User: I want to understand what makes a small binder better against the YtkA-like domain-containing protein from Thiotrichales. Here are the two chains I'm starting from.
Target: MNKFILKTTLLSSCLLSLVACQAEQAPSAATSNQAAWELTQTSSQGLFKVQLMCKHLPSVGPFQDCQLALTNGQDQAISEAKISIDGGMPSHGHGLPTAPVVSPLDGQGHYRIDGLQYNMPGAWLLGFMIKTSVGQDKVIFSFEISNIEKAACAQPSHLPAS
Starting binder, 86 residues: MEERFKELLNKLGIDSEEVIEELGGGEKFVFSNEQMFDLFEKHLLEYIKNLKEEEGIDFEKLSAEERKEVFLKFLNSSKILRFFLQ

The two are predicted to dock like this:
């Protein structure tokens, strides 16, 4: 009788482990192991999962080396999307200093972002309009860029694919 | 137009009917979801704060018409703001 009670307690611990495993098994971008900084969001109407991946922490000055990974709600890569990008700092009344473009990278649901540049520190928005044969949706990423390493935005204790 | 958007404009002393008229009368100001509205509101309120701190413009001393003009200028400041709307 008492041995079965102890086994019931262990089963409760397994339920907590399953929640943690679910969060870690969701990355659709197994090929994003080179990103030093990334954000993932569901698009505003829920059609897509969008992962923004950059090789370096966002910084003022240089062109950013970033990609998108695009999947549907079944974690299937979407390689046929037409994607436009815009952004800025609306709290300062500023758009992007450049006109970046998004183009297919590898036919496996990855897209290269060219011409992305940030010109001042602070709170930035970066938005993508995503058009596919099955629908269109949009996503907005919100993040902060610091003059002094704002490592908090890029400080998960370890990078996902290192 | 969403109820929360009208409430926001009312709190700012802006006539929502005048805003709709300036935007073309038939344009719907419909946010994609609650998170998009919250993010829009956050940036608008910070923009108003920055007007005082950076340009010396105290929004609370503006007339209702001047407040509307500030709001319209905010809307036109970046193409990203169109991403919040359906």
């Amino acid at each position: 009788m008492n041995k079965f009670i102890l086994k019931t307690t262990l089963l409760s611990s397994c339920l907590l482990s399953l929640v943690a495993c679910q969060a870690e098994q969701a990355p659709s971008a197994a090929t994003s192991n080179q990103a030093a900084w990334e954000l993932t969001q569901t698009s505003s109407q829920g059609l897509f999962k969008v992962q923004l991946m950059c090789k370096h922490l966002p910084s003022v000055g240089p062109f950013q080396d970033c990609q998108l990974a695009l999947t549907n709600g079944q974690d299937q890569a979407i390689s046929e999307a037409k994607i436009s990008i815009d952004g800025g700092m609306p709290s300062h009344g500023h758009g992007l200093p450049t006109a970046p473009v998004v183009s297919p990278l590898d036919g496996q649901g990855h897209y290269r972002i060219d011409g992305l540049q940030y010109n001042m520190p602070g709170a930035w928005l970066l938005g993508f309009m995503i058009k596919t044969s099955v629908g269109q949706d949009k996503v907005i990423f919100s993040f902060e860029i610091s003059n002094i390493e704002k490592a908090a935005c890029a400080q998960p204790s370890h990078l996902p694919a290192s | 137009m969403e109820e929360r958007f009208k409430e926001l404009l009312n709190k700012l002393g802006i006539d929502s009917e005048e805003v709709i008229e300036e935007l073309g009368g038939g344009e719907k100001f419909v946010f994609s979801n609650e998170q998009m509205f919250d993010l829009f509101e956050k940036h608008l309120l910070e923009y108003i704060k920055n007007l005082k701190e950076e340009e010396g413009i105290d929004f609370e001393k503006l007339s209702a018409e001047e407040r509307k003009e500030v709001f319209l200028k905010f809307l036109n400041s970046s193409k990203i703001l169109r991403f919040f709307l359906q």
How does this design sit on the target?

Model: Mostly through two of its helices. In helix 3, the binder's Met36 and Leu39 lie on the target's strands, touching Ile140, Leu125 and Ser142, while His43, Glu46, Tyr47 and Asn50 run along the target's Pro90, Ser91 and Gly93. In helix 5, Ile80, Leu81, Phe83 and Phe84 cover a largely nonpolar patch that includes Pro90, Leu125, Phe128, Met129 and Ile140. Between them, helix 4 adds Phe74 against Pro90. Keep in mind that nothing here is measured: the structures are computed, and every effect I report rests on how a structure prediction model rates the interface.

User: Take Leu81 in helix 5, which packs against the target's Pro90. Compared with the starting design, does the Leu81 to Asp mutant improve binding to the target?

Model: No, binding is predicted to decline, and by a lot, so the starting design remains the best design so far. Leu81 rests on Pro90, but Asp81 finds no steady partner on the target. The neighbouring Arg82 gains a salt bridge with the target's Asp86, which evidently doesn't compensate. My inference is that a charged side chain is a poor match for a nonpolar proline.

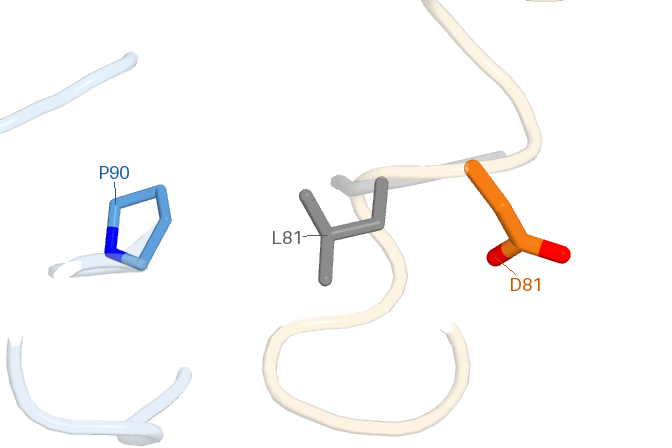
Leu81 to Asp, shown with the target's Pro90; the old side chain is gray, the new one orange and the target blue. Throughout, dashed lines are the polar contacts of just the one model drawn; the description keeps to bonds found in a majority of the models.

User: What about the middle of helix 3, where Leu39 touches the target's Leu125 and Ser142? Does Leu39 to His turn this into a better or a worse binder?

Model: A much worse one, by prediction, and the substitution is dropped. His39 still packs on Ser142 and even hydrogen-bonds to it, but contact with Leu125 is gone. Further off, Asn33 and Glu54 lose their hydrogen bonds to the target's Ser44 and His92, while Lys42 gains a salt bridge with Glu144. Probably the polar ring is less at home than leucine beside nonpolar Leu125.

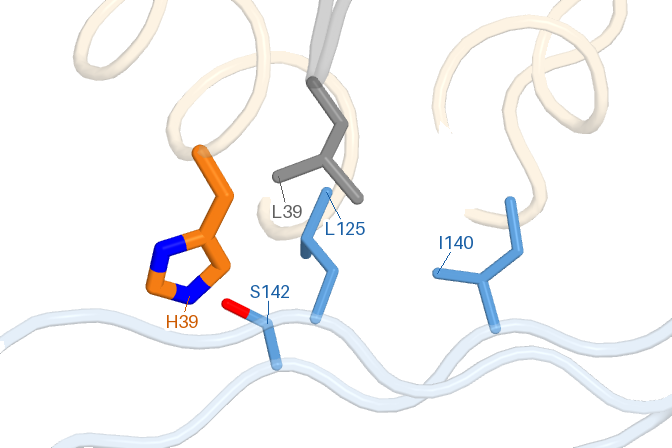
Leu39 to His, with the target's Leu125, Ile140 and Ser142.

User: One helical turn along is His43, packed on the target's Pro90 and Leu125. Would His43 to Glu damage binding?

Model: It wouldn't; binding is predicted to improve, and this mutant becomes the best design so far. Glu43 keeps both of the histidine's packing contacts and adds a hydrogen bond to the backbone of the target's Ser91. That added bond is the likely reason for the gain. Glu43 is carried forward from here.

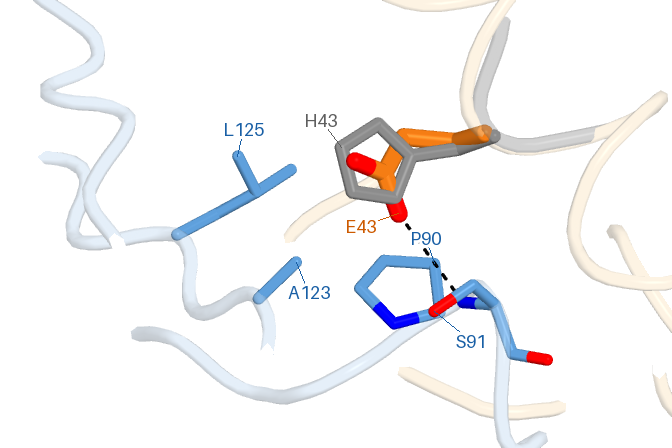
His43 to Glu, with the target's Pro90, Ser91, Ala123 and Leu125.

User: Now a triple mutant on that same helix: Glu43 to Asp, Tyr47 to Trp and Glu54 to Ala. What would you expect it to do to the strength of binding?

Model: Weaken it severely, according to the prediction, so Glu43, Tyr47 and Glu54 all stay. Before the change, Glu43 holds Pro90, Leu125 and the Ser91 backbone, Tyr47 packs on Ser91 and Gly93, and Glu54 hydrogen-bonds to His92. Afterwards the model can't settle on a trustworthy arrangement, so there are no new contacts to interpret. The three substitutions came together, and nothing here says which one does the harm.

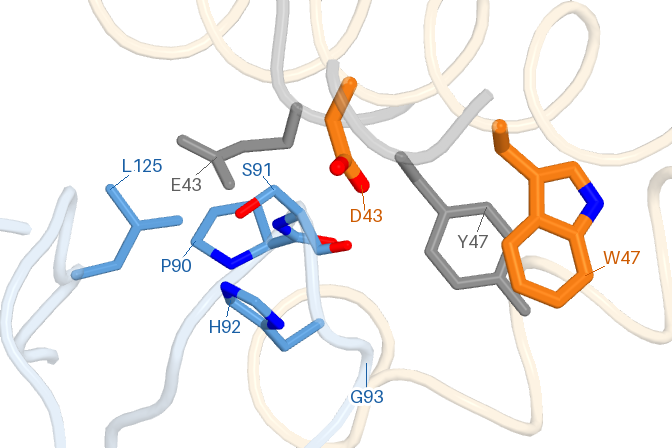
Glu43 to Asp and Tyr47 to Trp, with the target's Pro90, Ser91, His92, Gly93 and Leu125.

User: And at the binder's C-terminal end, do Leu81 to Ser, Leu85 to Tyr and Gln86 to Glu together give better affinity than the best design so far?

Model: No, the predicted affinity is far poorer, and none of the three is kept. In the parent, Leu81 packs on Pro90, Leu85 makes a hydrogen bond to the target's Lys138 through its own backbone, and Gln86 has only marginal contact with Lys138. The mutant again yields no dependable pose. Losing leucine at 81 may contribute, but this combination can't show that.

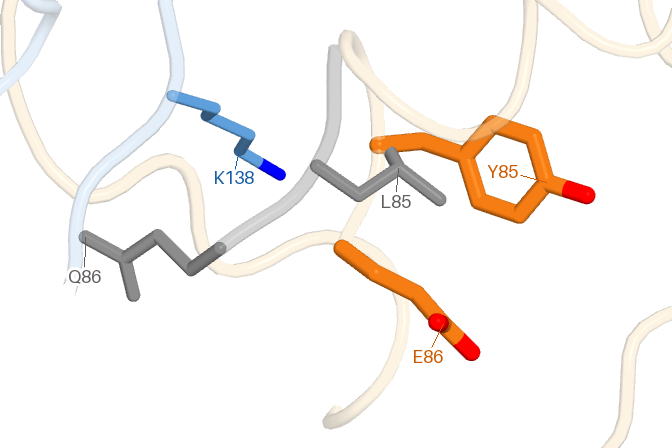
Leu85 to Tyr and Gln86 to Glu, with the target's Lys138.

User: Phe83 sits deeper in the patch, against Asp86, Gly127, Phe128, Met129 and Ile140 of the target. Does Phe83 to Met enhance binding?

Model: No, predicted binding is essentially unaltered, so phenylalanine stays for now. Met83 keeps Gly127 and Ile140 but gives up Asp86, Phe128 and Met129. In exchange, its backbone hydrogen-bonds to Lys138, Ser32 also forms a hydrogen bond to Lys138, and Ile80 reaches Ile140. The likeliest reading is that one sizeable nonpolar side chain stands in for another, with gains and losses roughly cancelling.

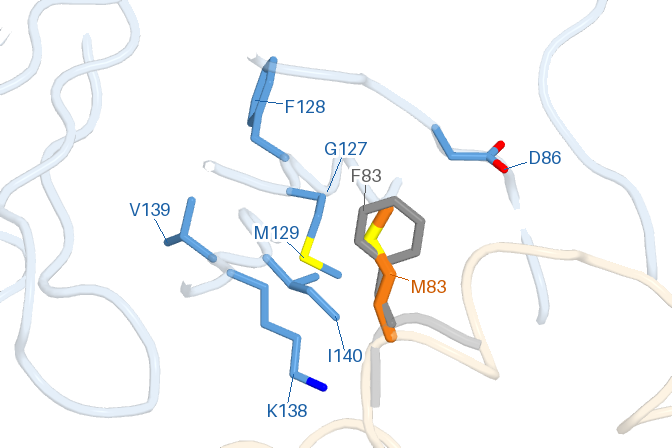
Phe83 to Met, with the target's Asp86, Gly127, Phe128, Met129, Lys138, Val139 and Ile140.

User: Suppose Phe83 to Met is combined with Met36 to Asp, at the start of helix 3, and Ile80 to Val in helix 5. Is binding improved over the best design so far?

Model: Yes, it is predicted to improve, and all three substitutions are carried forward. Met36 packed on Ile140; Asp36 instead hydrogen-bonds to the target's Ser44. Val80 touches Asp86, Gly87 and Leu125, letting go of Pro90 and Gly127. Met83 now covers Asp86, Gly127, Phe128 and Met129, though not Ile140. Ser32 gains a hydrogen bond to Lys138, while Ser78 loses one to the Gly87 backbone. Since Phe83 to Met alone changed little, the gain seems to need Asp36, Val80 or the combination, but which of these is open.

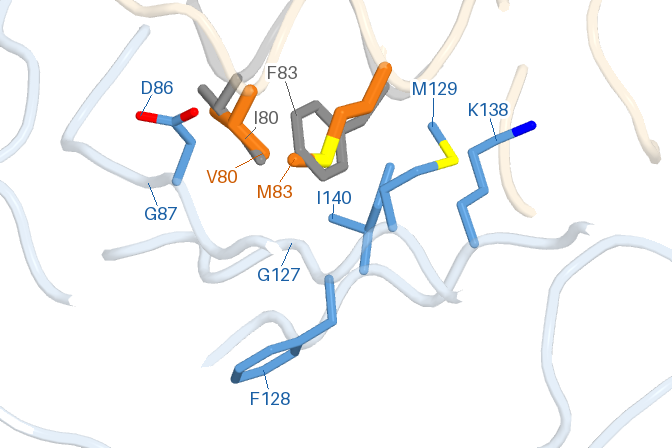
Ile80 to Val and Phe83 to Met, with the target's Asp86, Gly87, Gly127, Phe128, Met129, Lys138 and Ile140.

User: Ser78 is in the loop before helix 5, only grazing the target's Gly87, Pro90, His94 and Gly95. Does Ser78 to Lys make a better or a worse binder?

Model: A far worse one in the model's estimate, so serine stays. Lys78 has no steady contact with the target, and the damage shows up nearby: Tyr47 and Ser77 both lose Gly93, and Ser77 loses its backbone-to-backbone hydrogen bond with Gly95. Asn50 does pick up a hydrogen bond to His92. I infer that a long, charged side chain is hard to fit where a small serine just clears the surface.

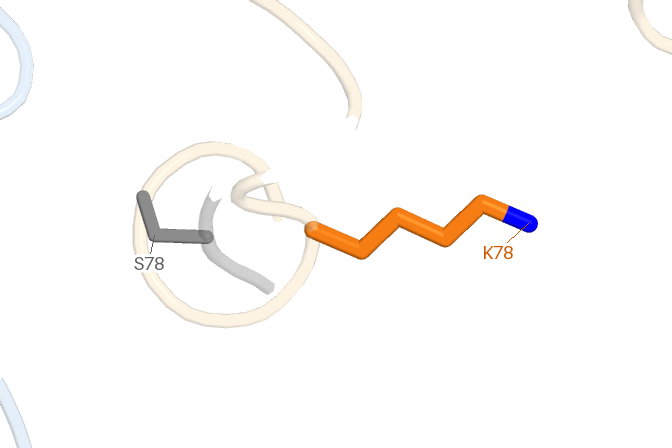
Ser78 to Lys, with the old binder laid onto the new pose and no target residue close enough to draw.

User: Leu72, in helix 4, doesn't steadily touch the target at all. Does Leu72 to Ile damage binding?

Model: It doesn't; binding is predicted to hold steady, and the best design so far is unchanged. Ile72 makes no steady target contact either. That fits a swap between two nonpolar side chains of equal size away from the interface.

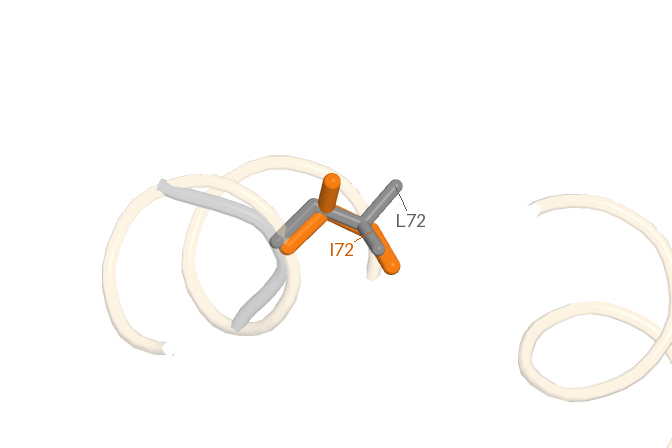
Leu72 to Ile, with no target residue close enough to draw.

User: Back to Leu81 on Pro90. Glutamate is longer than aspartate, so what would Leu81 to Glu do to the strength of binding?

Model: Probably weaken it, going by the prediction, so leucine stays. Like aspartate before it, Glu81 loses Pro90 and finds no steady replacement. Val80 turns to Pro90 instead, abandoning Asp86, Gly87 and Leu125; Ser78 also packs on Pro90, and Arg82 pairs with Asp86. The extra length doesn't rescue the acid, which again suggests that a negative charge is unsuited to this spot.

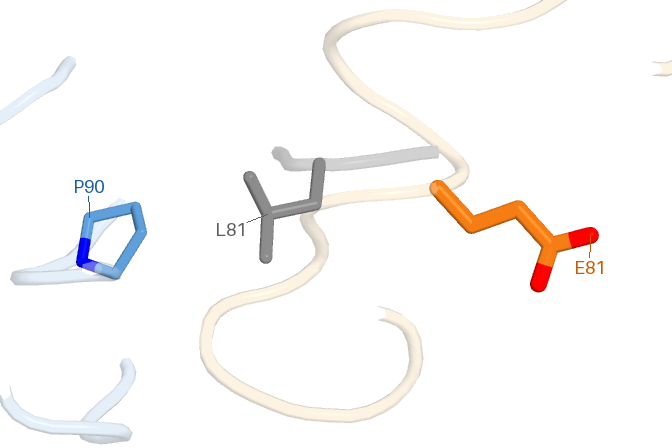
Leu81 to Glu, with the target's Pro90.

User: Near the far end of helix 3, Glu54 now has only slight contact with the target's His92. Does Glu54 to Arg give better affinity than the best design so far?

Model: No, the predicted affinity is about equal, and the substitution isn't adopted. Arg54 both packs on His92 and hydrogen-bonds to it, so on paper it does more than Glu54. The contacts don't explain why that earns nothing.

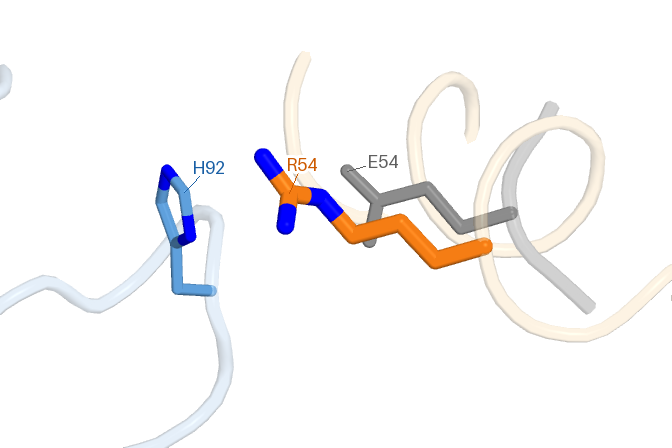
Glu54 to Arg, with the target's His92.

User: Here's another triple mutant: Asn33 to Pro in the loop before helix 3, Leu39 to Ile, and Phe84 to Met in helix 5. Does it enhance binding?

Model: No, it is predicted to reduce binding, and all three original residues stay. Pro33 packs on Ser44 but can't replace the side-chain hydrogen bond that Asn33 makes to that residue's backbone. Ile39 keeps Leu125 and loses Ser142, whereas Met84 keeps both Leu125 and Ile140. The lost hydrogen bond is a plausible factor, but the blame can't be divided among the three.

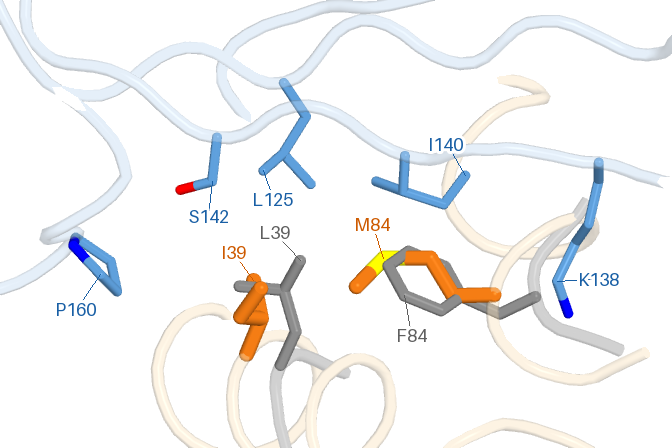
Leu39 to Ile and Phe84 to Met, with the target's Leu125, Lys138, Ile140, Ser142 and Pro160.

User: Let me try Leu81 once more, this time with a polar but uncharged residue. Is binding improved by Leu81 to Asn?

Model: No, it is predicted to be on a par, so leucine remains. Unlike the two acids, Asn81 still packs on Pro90. Ser78 regains its hydrogen bond to the Gly87 backbone, and Met83 adds Lys138 and Ile140, while both Val80 and Met83 lose Asp86. Keeping the proline contact, without a charge, probably accounts for the tolerance.

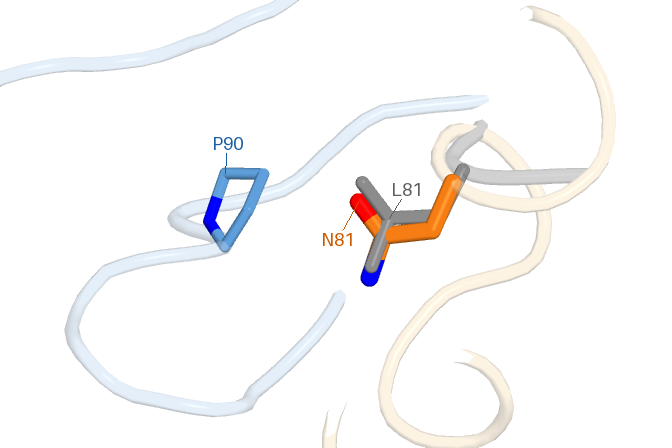
Leu81 to Asn, with the target's Pro90.

User: What about three milder changes at once: Ser32 to Asn in the loop, Glu46 to Asp in helix 3 and Phe74 to Tyr in helix 4? Better or worse binder?

Model: Neither; it is predicted to stay comparable, and the best design so far stands. Asn32 keeps Ser44 and the hydrogen bond to Lys138, and adds packing on Gln45. The shorter Asp46 hardly reaches Ser91, where Glu46 packed. Tyr74 remains on Pro90, presumably because it is still aromatic. Small individual effects could be offsetting one another.

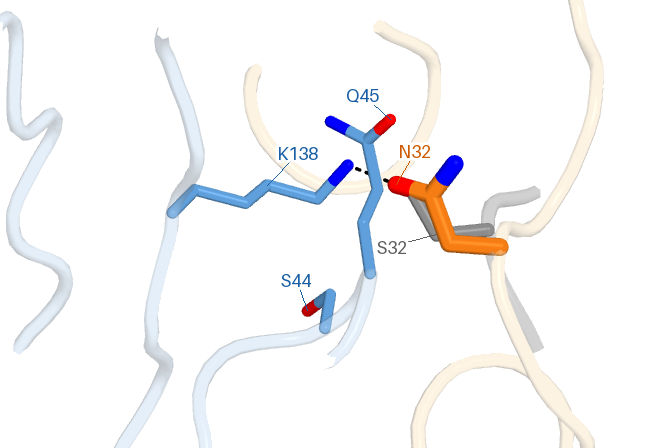
Ser32 to Asn, with the target's Ser44, Gln45 and Lys138.

User: Tyr47 packs on the target's Ser91 and Gly93. Would Tyr47 to Glu, on its own, damage binding?

Model: It would; binding is predicted to suffer, and tyrosine stays. Glu47 has only faint contact with Pro90 and Ser91 and none with Gly93. Around it, Glu43 loses its hydrogen bond to Ser91, Glu46 loses its packing there, and Ser77 loses its backbone bond with Gly95. The likely cause is the loss of the broad aromatic ring that covers this stretch.

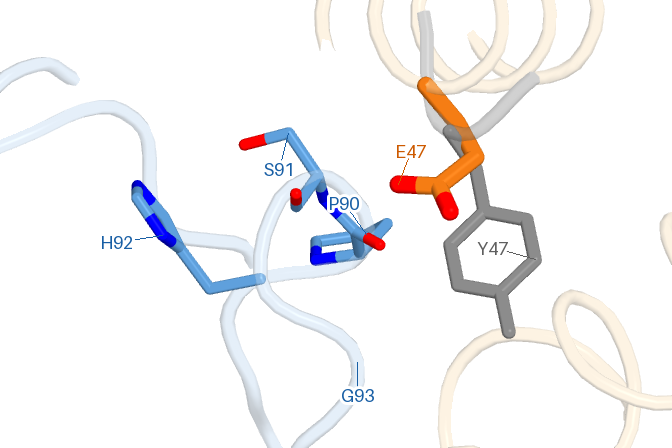
Tyr47 to Glu, with the target's Pro90, Ser91, His92 and Gly93.

User: Consider Asn50 to His in helix 3, along with Lys79 to Glu and Leu81 to Met in helix 5. What would you expect for the strength of binding?

Model: Probably no change, according to the prediction, so none of the three is adopted. His50 packs on Ser91 and His92 in place of asparagine's hydrogen bond to the Ser91 backbone. Glu79 still packs on Asp86 and hydrogen-bonds to it through its own backbone. Met81 stays on Pro90, as one might expect of another flexible nonpolar side chain. As a set they are tolerated; their separate effects are unknown.

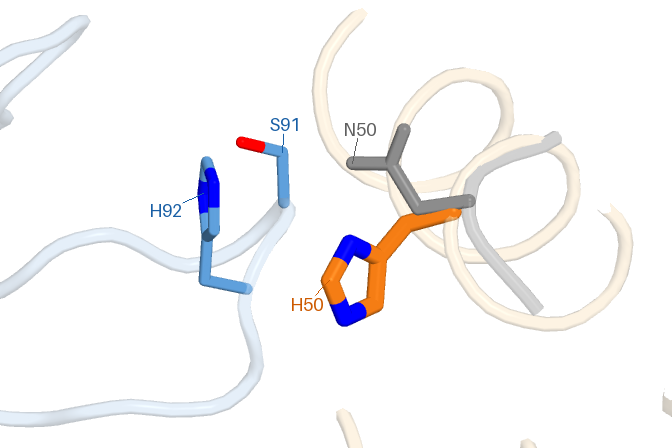
Asn50 to His, with the target's Ser91 and His92.

User: And Lys79 by itself, packed on the target's Asp86: does Lys79 to Leu give better affinity?

Model: No, the predicted affinity is far poorer, and lysine stays. Leu79 leaves Asp86 for Gly88 and Pro90, and the whole pose shifts. Ser32 loses its hydrogen bond to Lys138, Leu39 trades Leu125 for Ile140, and Tyr47 loses Gly93. I infer that a nonpolar side chain here seeks out nonpolar surface and pulls the binder from its better seating.

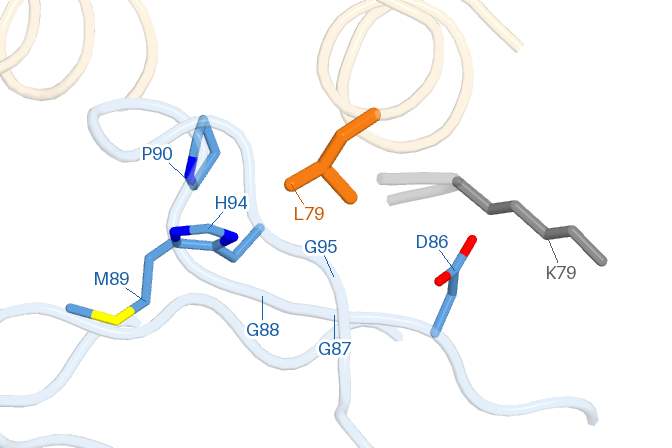
Lys79 to Leu, with the target's Asp86, Gly87, Gly88, Met89, Pro90, His94 and Gly95.

User: So which design finishes on top?

Model: The one carrying Met36 to Asp, His43 to Glu, Ile80 to Val and Phe83 to Met. It is predicted to be far better than the starting design, with a confidently modelled interface, though whether it really binds is unknown.
Final binder: MEERFKELLNKLGIDSEEVIEELGGGEKFVFSNEQDFDLFEKELLEYIKNLKEEEGIDFEKLSAEERKEVFLKFLNSSKVLRMFLQ

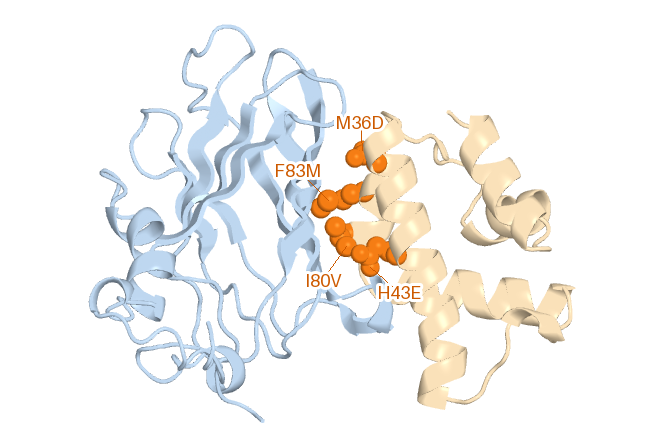
The whole final complex, with the target pale blue, the binder pale orange and the side chains that differ from the start as orange spheres.

User: What does this target want from a binder, then?

Model: The predictions favor a nonpolar core with well-placed polar contacts around it. At 81, they favor a side chain that stays on Pro90: leucine is a sound choice, asparagine holds level, methionine is tolerated in company, and both acids lose the contact and score worse. At 39, leucine spans Leu125 and Ser142; histidine is much worse, and isoleucine appears only in a weaker triple mutant. At 47, keep tyrosine's aromatic surface over Ser91 and Gly93, since glutamate is worse and tryptophan was never tested alone.

Among the polar positions, Glu43 has the clearest support, because it improved the prediction by itself, pairing packing with a hydrogen bond to Ser91. Asp36, Val80 and Met83 are favored as a group, with credit shared. Small Ser78 is better left alone than replaced by lysine. Position 79 suits lysine, accepts glutamate within a group, and reacts badly to leucine. Elsewhere there is more freedom: 54 accepts arginine, and 72 lies off the interface. Above all, avoid acids against Pro90, bulk at 78, and a greasy residue at 79.